Mutations in an antibody Fv designed against desulfoferrodoxin

The target is desulfoferrodoxin from Methanomicrobiaceae: MTGMPVLYKCDKCGKVIMITSSGEGKLVCCDQDMRLLEAKTADFKNEKHVPIIEKSAGGIKVTVGSIIHPMTEEHHIEWIAVVDGDKFMAKCLKPGDEPVAEFPISNTNVKAFEYCNIHEFWSNGK

The starting Fv, numbered sequentially along each chain, is: VH: EVQLVQSGAEVKKPGSSVKVSCKASGGTADQYTDSWVRQAPGQGLEWMGVIIPSWDETNYAQKFQGRVTITADESTSTAYMELSSLRSEDTAVYYCAREDYYFKVRKKSIYWGQGTLVTVSS VL: NFMLTQPHSVSESPGKTVTISCTRSSGSIGDTRVQWYQQRPGSAPTTVIYDYNKRPSGVPDRFSGSIDSSSNSASLTISGLKTEDEADYYCQSVDKSKMYAVFGGGTKLTVL

Predicted complex (target, then binder):
């Protein structure tokens, strides 16, 4: 994986997949084409999804977002990820977890991503 | 421990509105939801909608879209459910339910109010 | 939208075990949390199981929850039945992507 994660979603069942190696075929789920997800990079006024990176003692800390995202069963972050060069790292989250992930890297100027069960795919745009 | 206390029973005429309150006492949850559920006489539980007060975010069951409004006042720890254009089939006990999330101890607690009877009759 | 189907009623003798099913009509039962509520006559509901199989503080360990992916269902199991367990029981689940919840139709448990 050499850059932004490439995600597809089935709008019928909600399945999300990540392409780790490109191919020419068409992705089909539940008898319909899967939808390419584009990462959103701009927050809404009251909904803060853009991941925020801060330096931490063990590396970096990524928080979703500038106002802490809900982590309820109805609305929560499913995972937080970072791309630093040729490294892809992710933390899976569940309802009741803080919407936070720490990663053992020294570079604070990395690409960060998150997936929300309601509002889907977001990035810090780096 | 959190206790949810709802406003008292109400008798309403068809076509009017009702606003039921749900006040939480105690608790220091990091985040919480307030959901509203009703139960008509002899019937099961019916989900009406939810608010996530920290984001002032709501969603409603399709059946109630356009007639229900759920709000919250975090300063008083009170949620409200308003149902408009009342009909006789809206006669029910209305419950608030609250889920409290405590991140530091990874705990979830679920509380129910005592219920508020709303009777719609001419 | 999806439905949760429960048996209308079940009955069993004190000391025995009963299982109440909750079958999801579409989407996987395993993708979203299932909660179980008990409602005694004239009372507000109380939570007996959350997140499939977890018990709130104060709920006896004779209450347990499980799921079965092959039948797309969740189950509430009550062992060592007591007369105080006589109540209506509701399952609840959520839509994966719509911030929306659904109750099952409810099951009346009679302890004979």
């Amino acid at each position: 994986m050499t850059g932004m994660p490439v995600l597809y979603k089935c709008d019928k069942c909600g399945k999300v997949i990540m392409i780790t190696s490109s191919g020419e075929g068409k992705l089909v789920c539940c008898d319909q084409d899967m939808r390419l997800l584009e990462a959103k990079t701009a927050d809404f006024k009251n909904e803060k999804h853009v991941p925020i990176i801060e330096k931490s003692a063990g590396g970096i800390k990524v928080t979703v977002g500038s106002i802490i995202h809900p982590m309820t069963e109805e609305h929560h972050i499913e995972w937080i990820a970072v791309v630093d060069g040729d490294k892809f790292m992710a933390k899976c989250l569940k309802p009741g977890d803080e919407p936070v992930a720490e990663f053992p890297i020294s570079n604070t100027n990395v690409k960060a991503f998150e997936y929300c069960n309601i509002h889907e795919f977001w990035s810090n745009g780096k | 421990e959190v206790q949810l206390v709802q406003s008292g029973a109400e008798v309403k005429k068809p076509g009017s509105s009702v606003k039921v309150s749900c006040k939480a006492s105690g608790g220091t949850a990091d985040q919480y939801t307030d959901s509203w559920v009703r139960q008509a006489p002899g019937q099961g539980l019916e989900w009406m909608g939810v608010i996530i007060p920290s984001w002032d975010e709501t969603n409603y069951a399709q059946k109630f879209q356009g007639r229900v409004t759920i709000t919250a006042d975090e300063s008083t720890s009170t949620a409200y459910m308003e149902l408009s254009s009342l009909r006789s089939e809206d006669t029910a006990v209305y419950y608030c339910a609250r889920e409290d999330y405590y991140f530091k101890v990874r705990k979830k607690s679920i509380y129910w109010g005592q219920g508020t009877l709303v009777t719609v009759s001419s | 939208n999806f439905m949760l189907t429960q048996p209308h009623s079940v009955s069993e003798s004190p000391g025995k075990t009963v299982t109440i099913s909750c079958t999801r009509s579409s989407g996987s039962i395993g993708d979203t949390r299932v909660q179980w509520y008990q409602q005694r006559p004239g009372s507000a509901p109380t939570t007996v199981i959350y997140d499939y199989n977890k018990r709130p503080s104060g709920v006896p360990d004779r209450f347990s929850g499980s799921i079965d992916s092959s039948s797309n269902s969740a189950s509430l199991t009550i062992s060592g039945l007591k007369t105080e367990d006589e109540a209506d029981y509701y399952c609840q689940s959520v839509d994966k992507s719509k911030m929306y919840a659904v109750f099952g139709g409810g099951t009346k448990l009679t302890v004979l």

All structures and binding effects described here are computed rather than measured.

Trial 1 makes heavy p.Thr33Val in CDR-H1, where the threonine rests against target Thr72. The mutation likely makes the binder neither tighter nor looser than the starting design, which remains the baseline. Valine keeps the contact and has nearly the same shape, so the threonine hydroxyl seems dispensable.

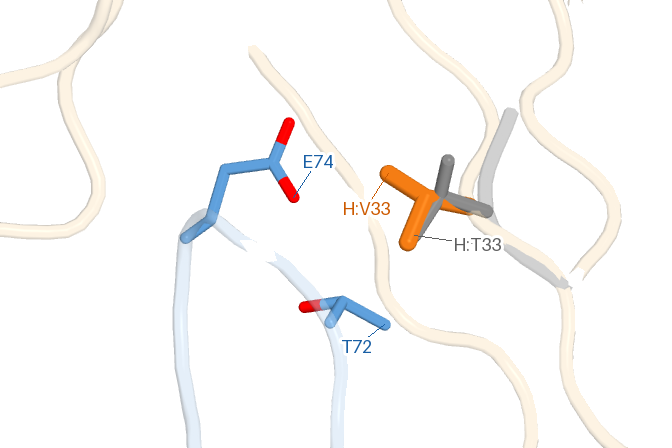
Heavy p.Thr33Val is shown with the old side chain in gray, the new one in orange, and target Thr72 and Glu74 in blue. Here and below, any dashes link polar atoms that lie close in one sampled model; a bond that most other predictions lack is treated as absent in the text.

Trial 2 makes heavy p.Tyr101Asn in CDR-H3. The tyrosine lies against target Thr72 and Gly96 and hydrogen-bonds to the backbone of target Glu73. With this mutation, predicted affinity falls sharply, and the baseline stands. No reliable bound structure emerges, but asparagine is probably too short to replace either the ring's packing or its hydrogen bond.

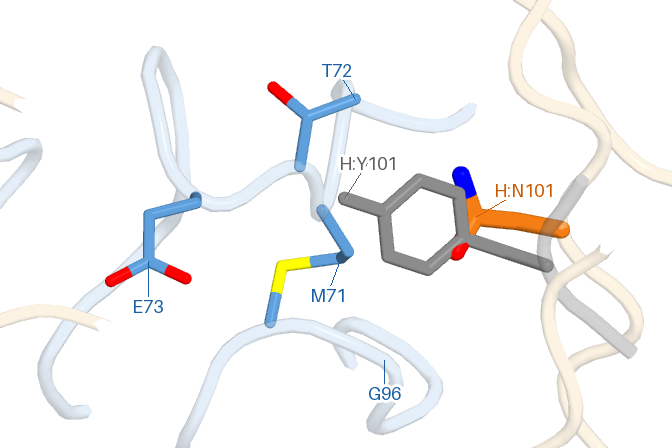
Heavy p.Tyr101Asn is shown with target Thr72, Glu73 and Gly96.

Trial 3 makes light p.Arg33His in CDR-L1, where the arginine leans on target Glu73. In the predictions, the mutation appears neutral, and it is not kept. Histidine preserves that contact and adds a hydrogen bond to the same glutamate, while light Lys96 gains packing with target His76 and a salt bridge to target Glu78. These gains may only offset the loss of a positive charge beside an acidic residue.

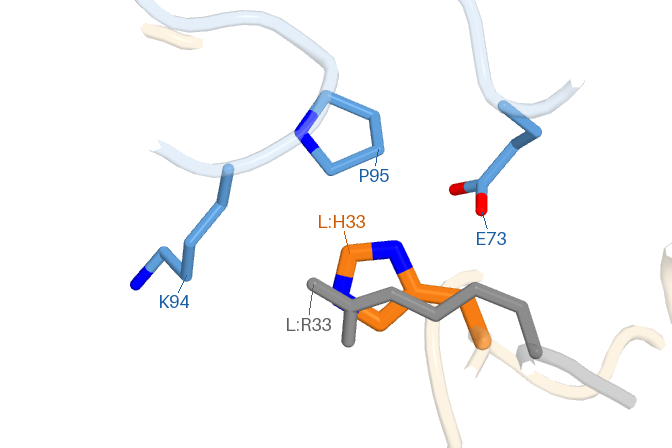
Light p.Arg33His is shown with target Glu73, Lys94 and Pro95.

Trial 4 makes heavy p.Phe103Tyr in CDR-H3, where the phenylalanine sits against target Met71, Gly96, Asp97 and Glu98. The mutation likely makes the binder far looser than the baseline and is dropped. The variant cannot be placed on the target with confidence. Tyrosine adds only a hydroxyl, which suggests that the site lacks either room or a hydrogen-bond partner at the ring's tip.

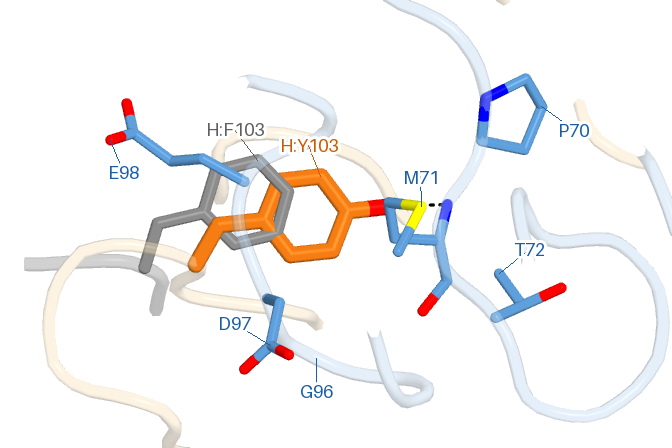
Heavy p.Phe103Tyr is shown with target Met71, Gly96, Asp97 and Glu98.

Trial 5 pairs heavy p.Ser35Met in CDR-H1 with heavy p.Glu57Asp in CDR-H2. The serine grazes target Glu74. The glutamate touches and hydrogen-bonds to target His75 but lies near the similarly charged target Glu47. With both mutations, predicted affinity holds steady, and neither is kept. Methionine finds no lasting contact, while aspartate retains the hydrogen bond and loses both the packing and the charge conflict, changes that may cancel. Elsewhere, light Arg33 hydrogen-bonds to the backbone of target Pro95, and light Lys96 again reaches target His76 and Glu78.

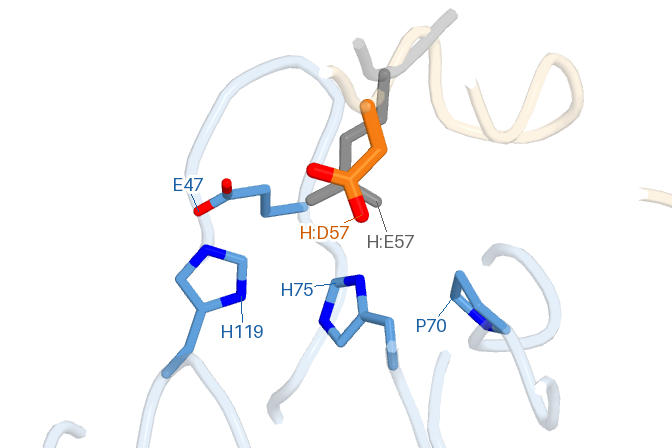
Heavy p.Glu57Asp is shown with target Glu47 and His75.

Trial 6 combines light p.Ser97Ala and light p.Lys98Ser in CDR-L3. The original serine brushes target Lys9, Asn117 and Ile118, and the lysine just reaches target Ile118. By computation, the pair appears to compromise binding severely and is discarded. There is no dependable model of this complex, and such faint original contacts neither explain the loss nor show which mutation causes it.

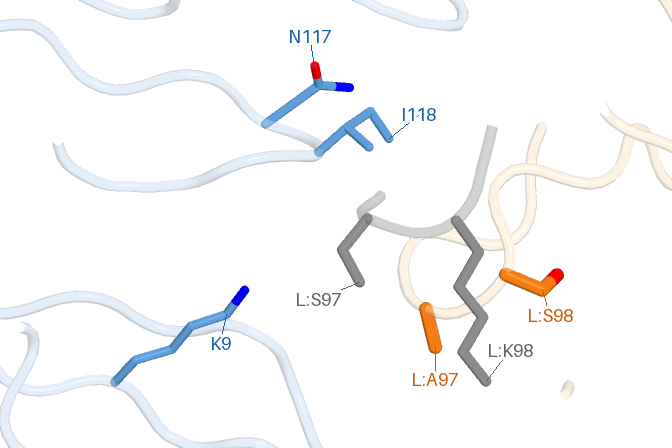
Light p.Ser97Ala and p.Lys98Ser are laid onto the baseline's pose beside target Lys9, Asn117 and Ile118.

Trial 7 combines heavy p.Gln31Val in CDR-H1 with heavy p.Arg106Lys in CDR-H3. The glutamine hydrogen-bonds to the backbone of target His69 and Met71 and rests on target Pro70, while the arginine forms a salt bridge with target Asp97. Together the mutations likely make a much looser binder, so the baseline stays. How the variant would sit is uncertain. Lysine preserves the charge, whereas a valine side chain cannot hydrogen-bond, making valine the likelier cause, though this trial cannot separate them.

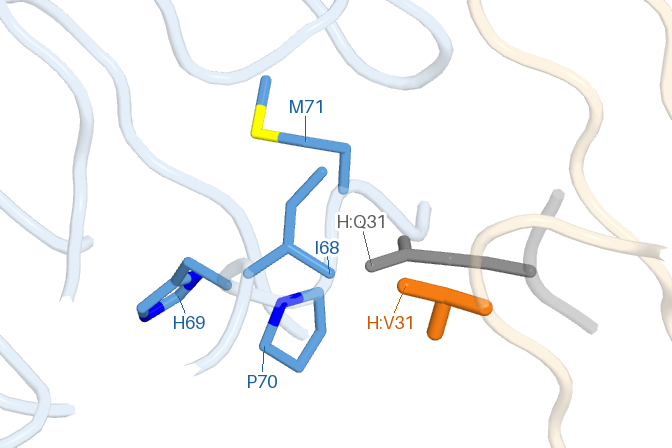
Heavy p.Gln31Val is shown with target His69, Pro70 and Met71.

Trial 8 makes heavy p.Trp55Leu in CDR-H2. The tryptophan spreads across target Glu47, Lys48, His49, His69, Pro70 and His75, and hydrogen-bonds to the backbone of target Ile68. With leucine in its place, computed affinity drops steeply, and the mutation is set aside. No convincing binding arrangement is found. Leucine presumably covers too little of this broad patch, and it has no counterpart to the indole NH.

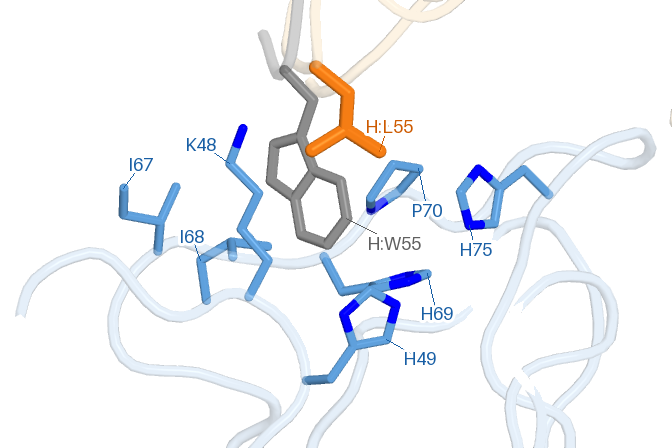
Heavy p.Trp55Leu is shown with target Lys48, His49, Ile68, His69, Pro70 and His75.

Trial 9 pairs heavy p.Trp55Tyr with heavy p.Tyr101His, changing the rings that meet the target around His69 and Thr72, respectively. In the predictions, the pair appears to weaken binding greatly, and neither mutation is retained. The complex is too uncertain to read contacts from. Both replacements are smaller aromatics with differently placed polar atoms, so aromatic character alone seems insufficient at one or both positions.

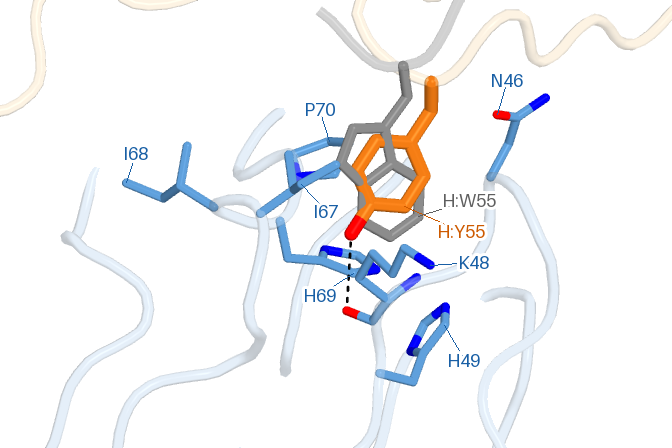
Heavy p.Trp55Tyr is shown with target Lys48, His49, Ile68, His69 and Pro70.

Trial 10 makes heavy p.Gln31Ile, replacing only the glutamine that bonds to the backbone of target His69 and Met71. This likely makes the binder far looser than the baseline, which stays unchanged. Again, no trustworthy bound structure results. Isoleucine, like valine in trial 7, is nonpolar and branches close to the backbone, suggesting that this position needs glutamine's reach and hydrogen-bonding amide.

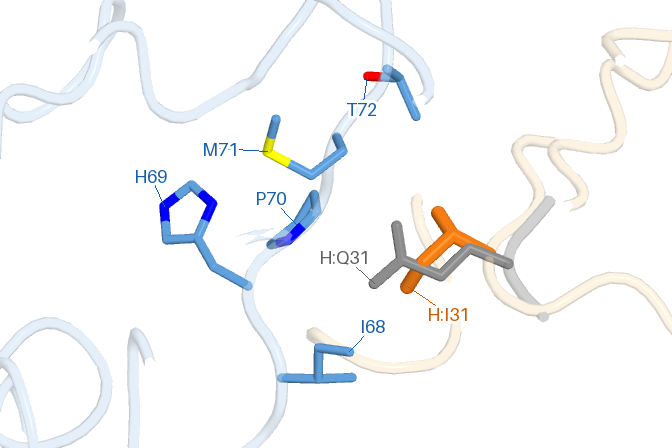
Heavy p.Gln31Ile is shown with target His69, Pro70 and Met71.

Trial 11 makes light p.Val94His in CDR-L3, where the valine only skims target Glu73. With this mutation, predicted affinity rises sharply, and the variant becomes the baseline. Histidine fits against target Glu73 and Glu74 and hydrogen-bonds to the latter. Heavy Phe103 also reaches target Pro99, while light Arg33 trades its packing against target Glu73 for a salt bridge and bonds to the backbone of target Pro95. A larger, polar side chain probably suits this acidic loop and may help seat the surrounding interface.

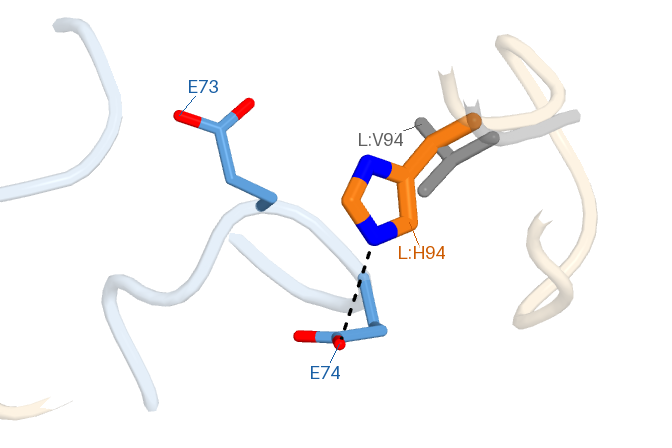
Light p.Val94His is shown with target Glu73 and Glu74.

Trial 12 adds heavy p.Arg106Lys and light p.Ser97Asn. In this baseline, the arginine pairs with target Asp97 but sits near the positive target Lys91, and the serine lightly touches target Lys9, Gly14, Asn117 and Ile118. By computation, the pair appears to boost binding, and both are carried forward. Lysine keeps the salt bridge without the close like charge, and asparagine hydrogen-bonds to the backbone of target Asn117. Either could account for the gain. Tolerance of lysine here also points toward the valine as the problem in trial 7.

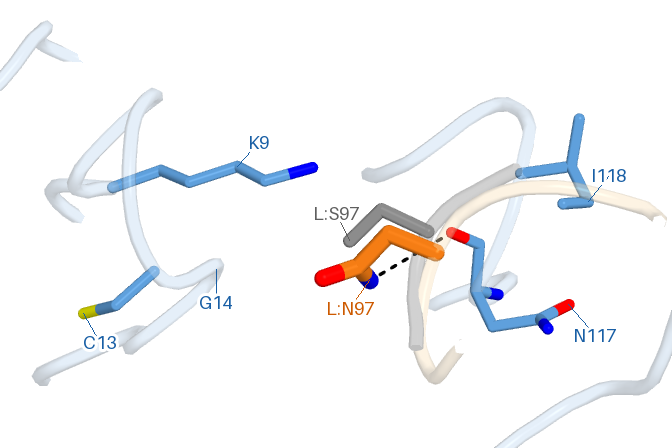
Light p.Ser97Asn is shown with target Lys9, Gly14, Asn117 and Ile118.

Trial 13 makes heavy p.Glu99Val in CDR-H3, where the glutamate lies close to target Glu74. The mutation likely makes the binder tighter, and it joins the baseline. Valine has no persistent contact with the target, although light Arg33 regains its packing against target Glu73. The benefit probably comes from removing repulsion between negative charges, which requires no new bond from the replacement.

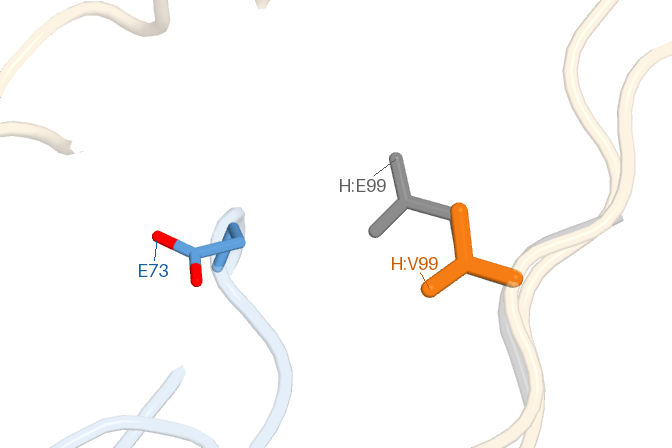
Heavy p.Glu99Val is shown with target Glu73.

Trial 14 combines heavy p.Ile52Val in CDR-H2 with heavy p.Tyr101Phe. The isoleucine touches target Pro70, and the tyrosine lies on target Thr72 and Gly96 while bonding to the backbone of target Glu73. With both mutations, modelled affinity falls, and the baseline stands. Both replacements keep their packing partners, but the hydrogen bond disappears. Light Arg33 also loses its packing against target Glu73, along with its proximity to the positive target Lys94. The missing hydroxyl is a plausible cause, though the smaller valine may contribute.

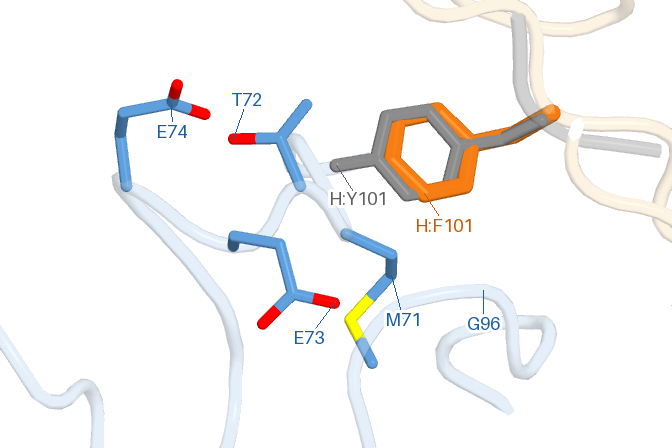
Heavy p.Tyr101Phe is shown with target Thr72, Glu73 and Gly96.

The best design overall comes from trial 13 and is predicted to bind far better than the start. It carries heavy p.Glu99Val and p.Arg106Lys with light p.Val94His and p.Ser97Asn.

Its sequence is: VH: EVQLVQSGAEVKKPGSSVKVSCKASGGTADQYTDSWVRQAPGQGLEWMGVIIPSWDETNYAQKFQGRVTITADESTSTAYMELSSLRSEDTAVYYCARVDYYFKVKKKSIYWGQGTLVTVSS VL: NFMLTQPHSVSESPGKTVTISCTRSSGSIGDTRVQWYQQRPGSAPTTVIYDYNKRPSGVPDRFSGSIDSSSNSASLTISGLKTEDEADYYCQSHDKNKMYAVFGGGTKLTVL

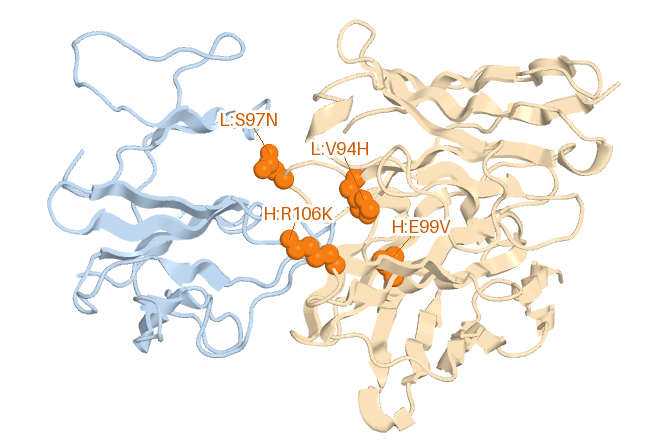
The final complex shows the target in pale blue and the binder in pale orange, with side chains that differ from the start as orange spheres.

Against this target, the predictions favor closely fitted aromatics: a broad tryptophan at heavy 55, a tyrosine with its hydroxyl at heavy 101, and a phenylalanine without one at heavy 103. They also favor amides that reach the target backbone, namely glutamine at heavy 31 and possibly asparagine at light 97. The acidic target Glu73 and Glu74 are best met by a hydrogen-bonding histidine at light 94 and an uncharged residue at heavy 99. In the final model, light Arg33 and heavy Lys108 form salt bridges with target Glu73, as heavy Lys106 does with target Asp97. The predictions argue against shrinking the rings at heavy 55 and 101, extending the one at heavy 103, placing branched nonpolar residues at heavy 31, and leaving a negative charge beside target Glu74.